A nanobody against a bacterial pleckstrin homology domain

The surface covered by this nanobody is formed by a helix near the target's C-terminus, the short tail that follows it, and neighboring strands and loops. The target is a pleckstrin homology domain-containing protein from Bacillales. All structures and binding effects described here are computed, and none has been tested by experiment.

Target sequence: MGTTMKNFLNNLTGNMSESTVNEAARKLKDLLVSNETVEKSFKIFRDAIVFTNLRIILIDVQGVTGSKVSYHSIPYKSIVSYEIETAGTLDLDSELKIYISGQAEPLKKEFKKGSNIKEVGQLIGEHLLHV

Starting nanobody: QVQLQESGGGLVQAGGSLRLSCAASGIIISKNPMAWYRQTPGKQRERIAIIFSFGSTRYVDSVKGRFTISRDDAKNTMYLQMNSLIPEDTAVYYCNLVEIDLGRIKDFWGRGTQVTVSS

Modelled complex:
Amino acid sequence: MGTTMKNFLNNLTGNMSESTVNEAARKLKDLLVSNETVEKSFKIFRDAIVFTNLRIILIDVQGVTGSKVSYHSIPYKSIVSYEIETAGTLDLDSELKIYISGQAEPLKKEFKKGSNIKEVGQLIGEHLLHV
Amino acid sequence: QVQLQESGGGLVQAGGSLRLSCAASGIIISKNPMAWYRQTPGKQRERIAIIFSFGSTRYVDSVKGRFTISRDDAKNTMYLQMNSLIPEDTAVYYCNLVEIDLGRIKDFWGRGTQVTVSS
Repeated sequence: MGTTMKNFLNNLTGNMSESTVNEAARKLKDLLVSNETVEKSFKIFRDAIVFTNLRIILIDVQGVTGSKVSYHSIPYKSIVSYEIETAGTLDLDSELKIYISGQAEPLKKEFKKGSNIKEVGQLIGEHLLHV
Repeated sequence: QVQLQESGGGLVQAGGSLRLSCAASGIIISKNPMAWYRQTPGKQRERIAIIFSFGSTRYVDSVKGRFTISRDDAKNTMYLQMNSLIPEDTAVYYCNLVEIDLGRIKDFWGRGTQVTVSS
């Protein structure tokens, strides 16, 4: 587990017990394939967005105590387009929509004031560039 | 105004090395993905290496292991270290910067620098 994974786990601890954070780290590590590395992660309240070299992993912390953690994988090659909707500026509440091949409705993720939605949108855009 | 200026091209014998530079002005390179492209006469321009804003790099198979893309954020300059050059590497090499703003993509290009690899 790389340095970016450790930083991600530290950012999760605000609403979770240490044992729950350790379990989330193990489950995320088990989801990664052998040639997969975490490139960057962002905390959104107690949820997170993780960028690897292959996919976006949306991590939803569920329940009042954070006892359940959901992991949603979105391979970059399945992304058709994305959009960012704002209330005027990126410093206000914003919504990210990710349009996935074969799905009629986009995935939606709300970002509160002060969130890193511009940087998240930047990283999504960068991964849609093929090489 | 965004400007990209390549340098470091020239004539080199097969097996040799060259280092290309791309100096950028009017934009911060560490916040934007940058790439090297090359083009031979009569063919489409191909992207051979990319460095992402977060520092990761990717290469096409034909140059992997021989070429290294890097950047110096303090000098606002991107590099391409080209080792083990072969005549097939002969091309005009272009610096590219991609600006992404709320899903809109803008490409900026340098004027190109010629690399010629003699047998």

Residues are numbered sequentially along each chain, not by an antibody scheme. At the outset, the binder's CDR2 lies against target Glu126 on the helix and reaches the tail, from Leu129 to Val131, which framework Arg47 also grips. CDR3 extends toward target Ile84 and Leu90. All mutations are in the binder, and each variant is compared with the working design, the best one so far.

1. Here p.Tyr59Phe and p.Ile105Phe are examined. Tyr59 in CDR2 only grazes target Val131, and Ile105 in CDR3 has no stable partner. Predicted binding is enhanced, and this variant becomes the working design. Phe59 remains peripheral, while Phe105 settles against target Tyr82, Gly125 and Leu129. A broad ring suits the space over a glycine flanked by hydrophobic residues, which may explain the gain, although the mutations are not tested separately.

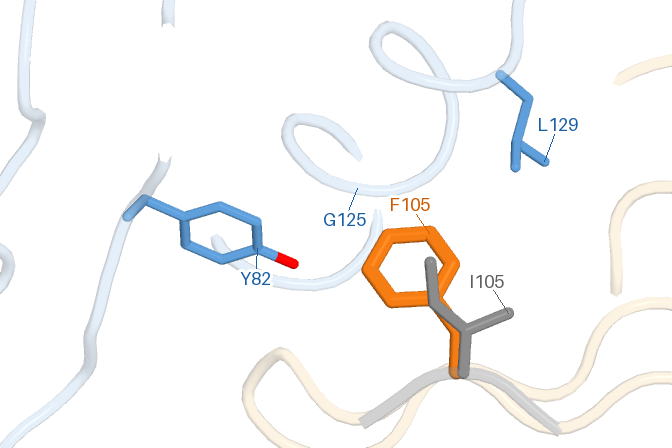
The p.Ile105Phe site with target Tyr82, Gly125 and Leu129, showing the old side chain in gray, the new one in orange and target residues in blue. In every panel, a dashed line is a polar contact in that particular model; a bond that most other predictions lack is treated as absent in the text.

2. The mutation p.Ile100Ser replaces a CDR3 residue that rests on target Gln122, Gly125 and Glu126. With it in place, the binder is predicted to underperform the working design by a wide margin. No reliable complex emerges. Serine is small and polar, so it probably removes coverage of the helix that nothing else in this design makes up for.

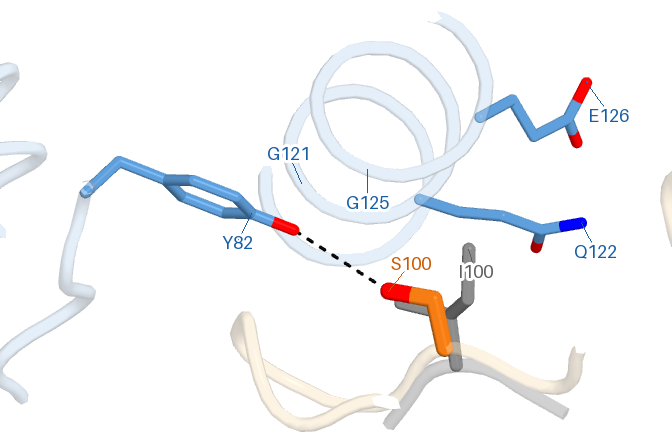
The p.Ile100Ser site near target Gln122, Gly125 and Glu126.

3. This variant combines p.Ser53Arg and p.Ser56Leu in CDR2. Ser53 hydrogen-bonds to target Glu126 through both backbone and side chain, while Ser56 skims target Glu39. The predicted effect on binding is detrimental. Arg53 forms salt bridges with target Glu119 and Glu126 and a hydrogen bond to Gln122, and Leu56 meets target Asn53. However, the backbone bond is gone, and binder Phe54 leaves target Glu126 and His127 while picking up Lys40. The larger residues may unseat the loop, costing more than the new charge pairs return.

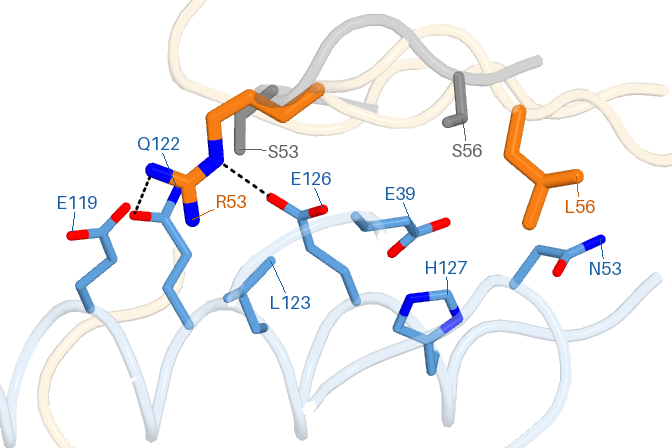
The p.Ser53Arg and p.Ser56Leu sites with target Glu39, Asn53, Glu119, Gln122 and Glu126.

4. In CDR3, p.Gly103Tyr adds a ring where glycine lightly brushes target Tyr82. It is expected to make the binder bind the target worse. Tyr103 makes only glancing contact with target Tyr82 and Ile84, although binder Leu102 gains a backbone hydrogen bond to Tyr82. The ring buries little, and the loop may miss glycine's flexibility.

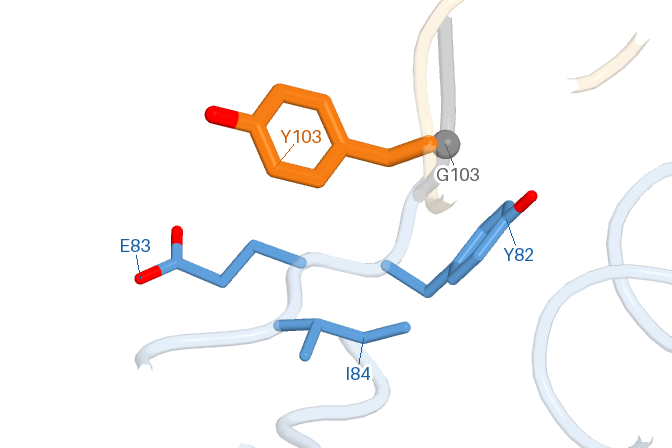
The p.Gly103Tyr site beside target Tyr82, Glu83 and Ile84.

5. Next come p.Phe52Ile, p.Phe54Asn, p.Arg58Glu and p.Val98Gly. Phe52 lies on target Glu126, and Phe54 on Glu39, Leu123, Glu126 and His127. Arg58 grazes target Asn53, His127 and Val131, and Val98 covers Leu129. Relative to the working design, the set seems to strongly disfavor complex formation in the prediction. No dependable binding position is found. Lost hydrophobic surface and a negative charge near target Glu39 are plausible causes, but their shares cannot be separated.

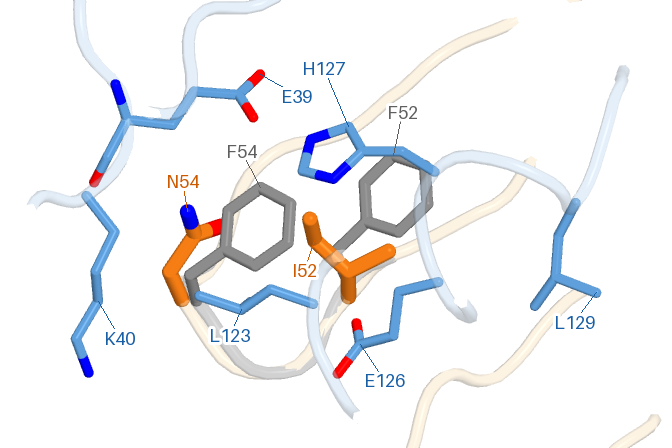
The p.Phe54Asn and p.Phe52Ile sites, laid onto the earlier design's pose, with target Glu39, Leu123, Glu126 and His127.

6. Here p.Phe52Leu, p.Phe59Tyr, p.Val98Leu and p.Asp107Glu are examined. Phe52 and Val98 contact target Glu126 and Leu129, respectively, while Phe59 hardly reaches Val131 and Asp107 has no lasting contact. Predicted binding is greatly diminished. The model cannot place the binder with confidence. These substitutions look conservative, but losing the flat ring at 52 or enlarging residue 98 could spoil a close fit.

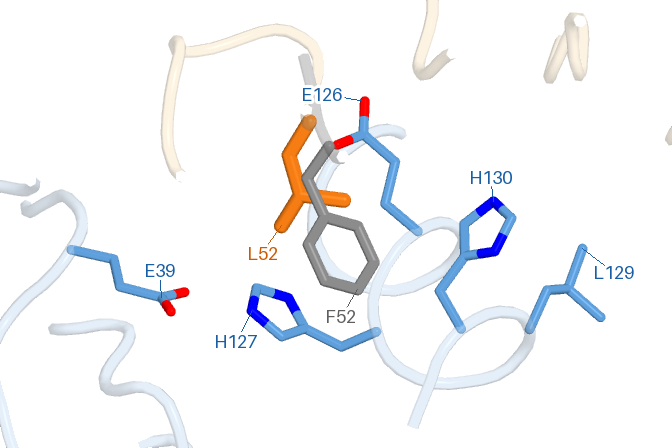
The p.Phe52Leu site near target Glu126, His127 and Leu129.

7. The mutation p.Phe54Ile changes the CDR2 residue lying against target Glu39, Leu123, Glu126 and His127. With it, the binder is predicted to outperform the working design, and it is carried forward. Ile54 packs against target Glu39, Lys40 and Leu123. Binder Phe52 now reaches target His127, and binder Arg58 gains a salt bridge to Glu39 and a hydrogen bond to His127, though Ile100 loses target Gln122. The smaller hydrophobic side chain probably lets its neighbors approach more closely.

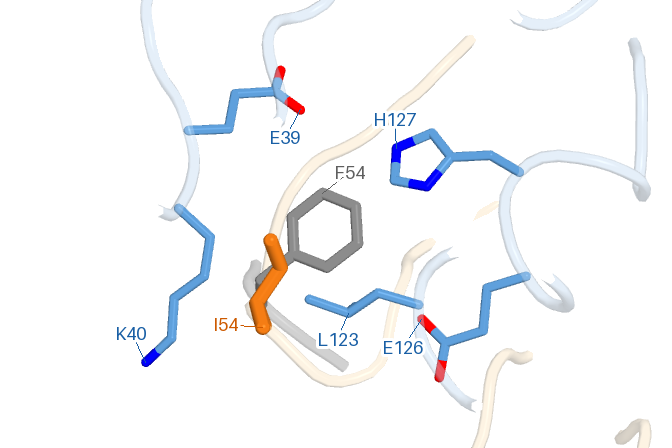
The p.Phe54Ile site with target Glu39, Lys40, Leu123, Glu126 and His127.

8. The mutation p.Ile100Ser is now made in the updated working design, where Ile100 covers target Gly125 and Glu126. Its predicted effect is strongly detrimental. Ser100 scarcely touches target Gln122. Binder Ser56 gains packing on target Glu39, but binder Pro33 and Ile50 lose target Leu129, and binder Val60 loses Val131. In this setting, a gap over the helix appears to loosen the hold on the tail too.

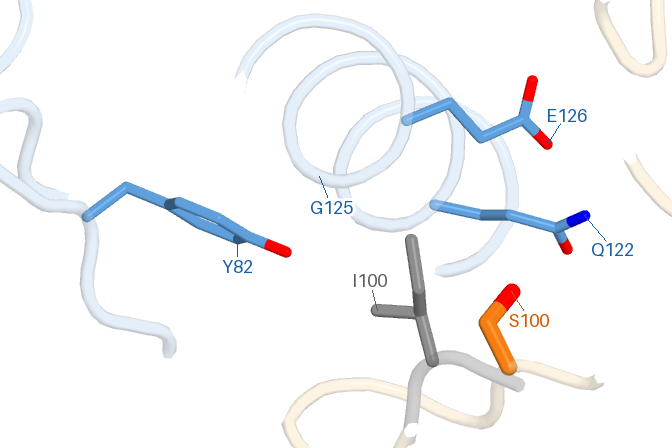
The p.Ile100Ser site with target Tyr82, Gln122, Gly125 and Glu126.

9. This variant pairs p.Asn32His with p.Ile100Ser. Asn32 in CDR1 skims target Gln122 and Glu126, and Ile100 sits on Gly125 and Glu126. The pair is expected to make the binder bind far worse. His32 finds no steady partner, and Ser100 only brushes target Gln122. Binder Ile50 and Val60 again lose the tail, and Arg58 loses its bond to target His127. Histidine apparently supplies nothing to offset the missing isoleucine.

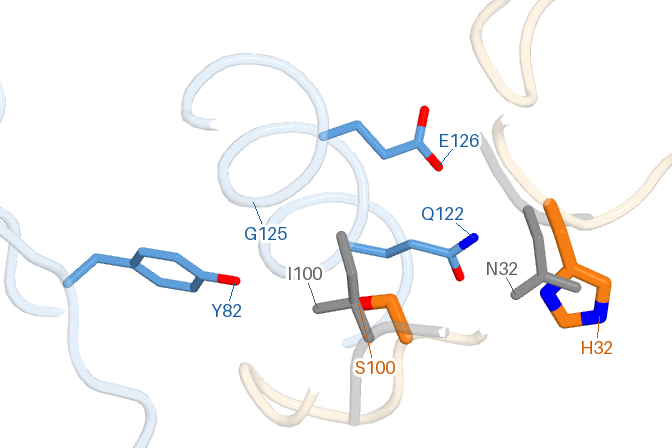
The p.Ile100Ser and p.Asn32His sites near target Gln122, Gly125 and Glu126.

10. The mutations here are p.Ile50Val, p.Phe52Val, p.Ser53Thr and p.Ile100Leu. Ile50 covers target Leu129 and Val131, Phe52 covers Glu126 and His127, Ser53 bonds to Glu126, and Ile100 rests on Gly125 and Glu126. Relative to the working design, they seem to strongly disfavor the modeled complex. Thr53 keeps the hydrogen bonds and Leu100 still covers the helix. Val50, however, barely reaches the tail, Val52 loses target His127, and the salt bridge from binder Arg58 disappears. Shortening residues 50 and 52 is a likely, though unisolated, cause.

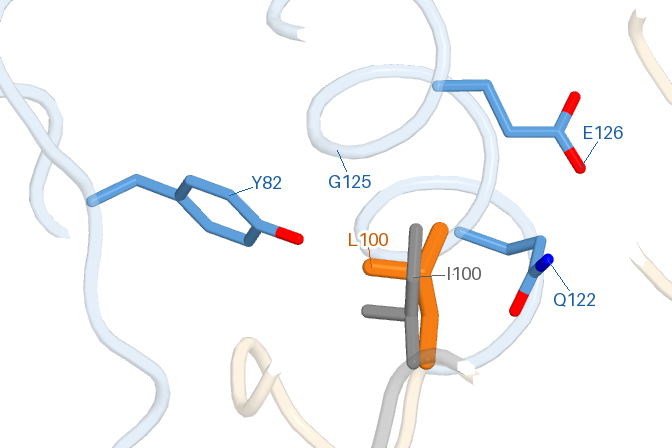
The p.Ile100Leu site with target Gln122, Gly125 and Glu126.

11. Here p.Ser53Ala and p.Ser56Asn are examined. These serines hydrogen-bond to target Glu126 and Glu39, respectively. Predicted binding is sharply diminished. Asn56 retains the bond to Glu39, but Ala53 keeps only the backbone bond to Glu126, and binder Arg58 loses its bond to target His127. The missing hydroxyl at 53 is the natural suspect, since a partly buried carboxylate needs hydrogen-bond donors, but Asn56 may contribute.

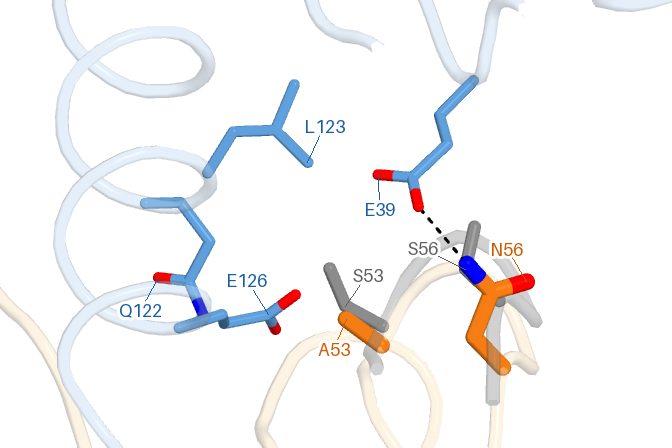
The p.Ser53Ala and p.Ser56Asn sites with target Glu39 and Glu126.

12. This variant carries p.Ile28Thr, p.Phe52Tyr, p.Ile54Phe and p.Phe59Tyr. Ile28 has no regular target contact, and Phe59 grazes target Val131. Phe52 lies on target Glu126 and His127, and Ile54 on Glu39, Lys40 and Leu123. With these mutations, the binder is predicted to fall far short of the working design. No trustworthy pose is obtained. Restoring Phe54 undoes an earlier gain and might crowd Tyr52, but no single mutation can be blamed.

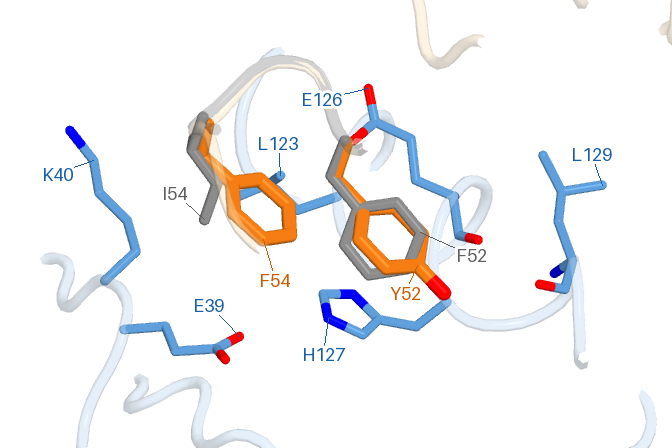
The p.Ile54Phe and p.Phe52Tyr sites, laid onto the earlier design's pose, with target Glu39, Leu123, Glu126 and His127.

13. The mutation p.Phe59Val alters a residue at the very edge of target Val131. The predicted effect on binding is unfavorable. Val59 makes the same faint contact, and binder Ser56 gains packing on target Glu39. The contacts do not explain the decline; an aromatic residue here may support the nanobody's own structure.

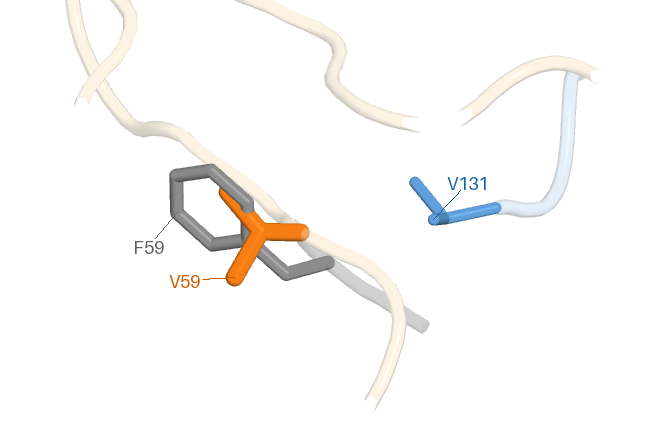
The p.Phe59Val site beside target Val131.

14. The mutation p.Ile50Asp introduces a charge where isoleucine covers target Leu129 and Val131. It is expected to make the binder bind much worse. Asp50 instead packs against and hydrogen-bonds to target His130, while binder Arg47 loses its packing on Leu129 and Val131 and binder Ser56 loses its bond to Glu39. The new polar contact probably cannot repay the loss of hydrophobic packing along the tail.

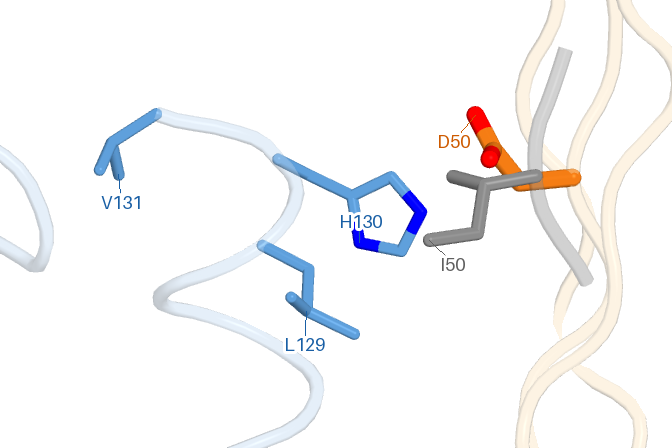
The p.Ile50Asp site with target Leu129, His130 and Val131.

15. This variant combines p.Phe52Leu, p.Ile54Ser, p.Ser56Asp and p.Ile100Met. Phe52 and Ile100 cover the target helix around Glu126, Ile54 contacts target Glu39, Lys40 and Leu123, and Ser56 bonds to Glu39. Relative to the working design, the set is predicted to strongly disfavor complex formation. The binder's placement is uncertain. Asp56 could repel target Glu39 while Leu52 and Ser54 reduce packing, though these effects remain entangled.

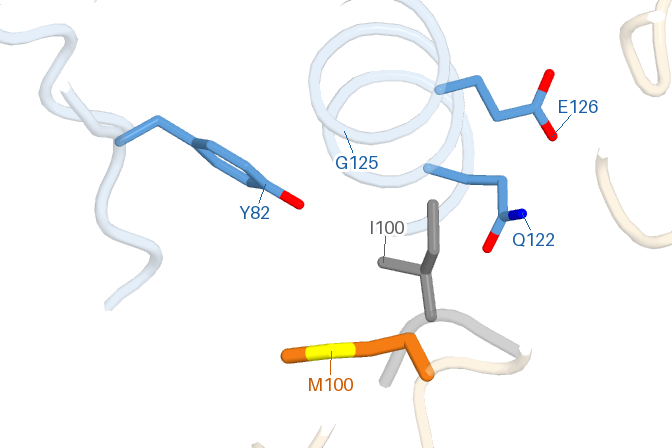
The p.Ile100Met site, laid onto the earlier design's pose, with target Gln122, Gly125 and Glu126.

16. Here p.Pro33Val, p.Phe52Tyr, p.Phe59Tyr and p.Ile100Ser are examined. Pro33 touches target Glu126 and Leu129, Phe52 covers Glu126 and His127, Phe59 grazes Val131, and Ile100 rests on Gly125 and Glu126. Predicted binding is enhanced, and the variant becomes the working design. Val33 keeps proline's partners, while Tyr52 preserves the ring's packing and adds a hydrogen bond to the backbone of target Leu129. Tyr59 and Ser100 make little contact, and binder Gly103 gains a backbone bond to target Tyr82, although Arg58 loses its bond to His127. Since Ser100 alone is damaging in variant 8, the other mutations apparently compensate together, perhaps by securing the tail. Tyr52 is also present in variant 12, so it does not guarantee a gain.

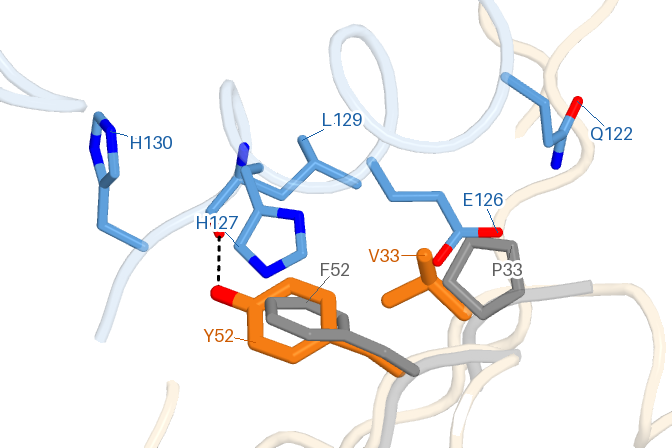
The p.Phe52Tyr and p.Pro33Val sites with target Glu126, His127 and Leu129.

Variant 16 is the best design overall, with a confidently modeled interface and predicted binding far better than at the start. It retains p.Pro33Val, p.Phe52Tyr, p.Phe54Ile, p.Ile100Ser and p.Ile105Phe, while position 59 has returned to tyrosine.

Final nanobody: QVQLQESGGGLVQAGGSLRLSCAASGIIISKNVMAWYRQTPGKQRERIAIIYSIGSTRYVDSVKGRFTISRDDAKNTMYLQMNSLIPEDTAVYYCNLVESDLGRFKDFWGRGTQVTVSS

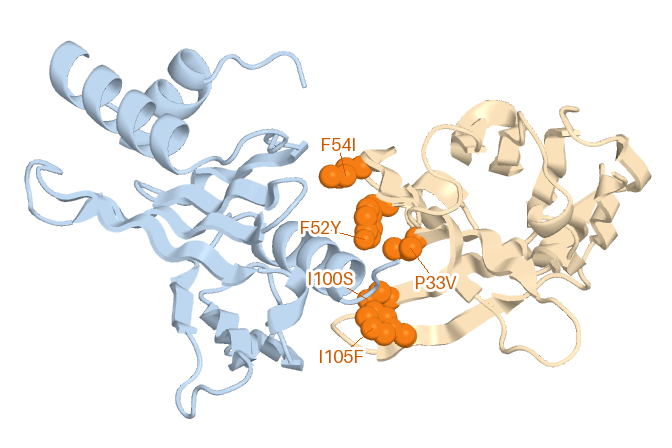
The whole final complex, with the target in pale blue, the binder in pale orange and side chains that differ from the start as orange spheres.

For this target, the predictions favor hydrophobic coverage of Leu129 and Val131, supplied by binder Val33, Ile50, Val98 and Phe105, with Arg47 bonding to the backbone of target His130. Around target Glu126, they favor an aromatic ring at binder position 52 and a small hydroxyl-bearing residue at 53. Near target Glu39 and Leu123, isoleucine is preferred to phenylalanine at binder position 54, alongside Ser56 and a positively charged Arg58. Glycine at 103 and an aromatic residue at 59 are also favored.

The predictions argue against a negative charge at binder position 50 and against bulk at 103. Less certainly, because the mutations come in groups, they disfavor acidic residues facing target Glu39, loss of the ring at 52, and arginine or alanine at 53. Position 100 depends on its surroundings: the models favor keeping isoleucine there unless other changes make up for its loss.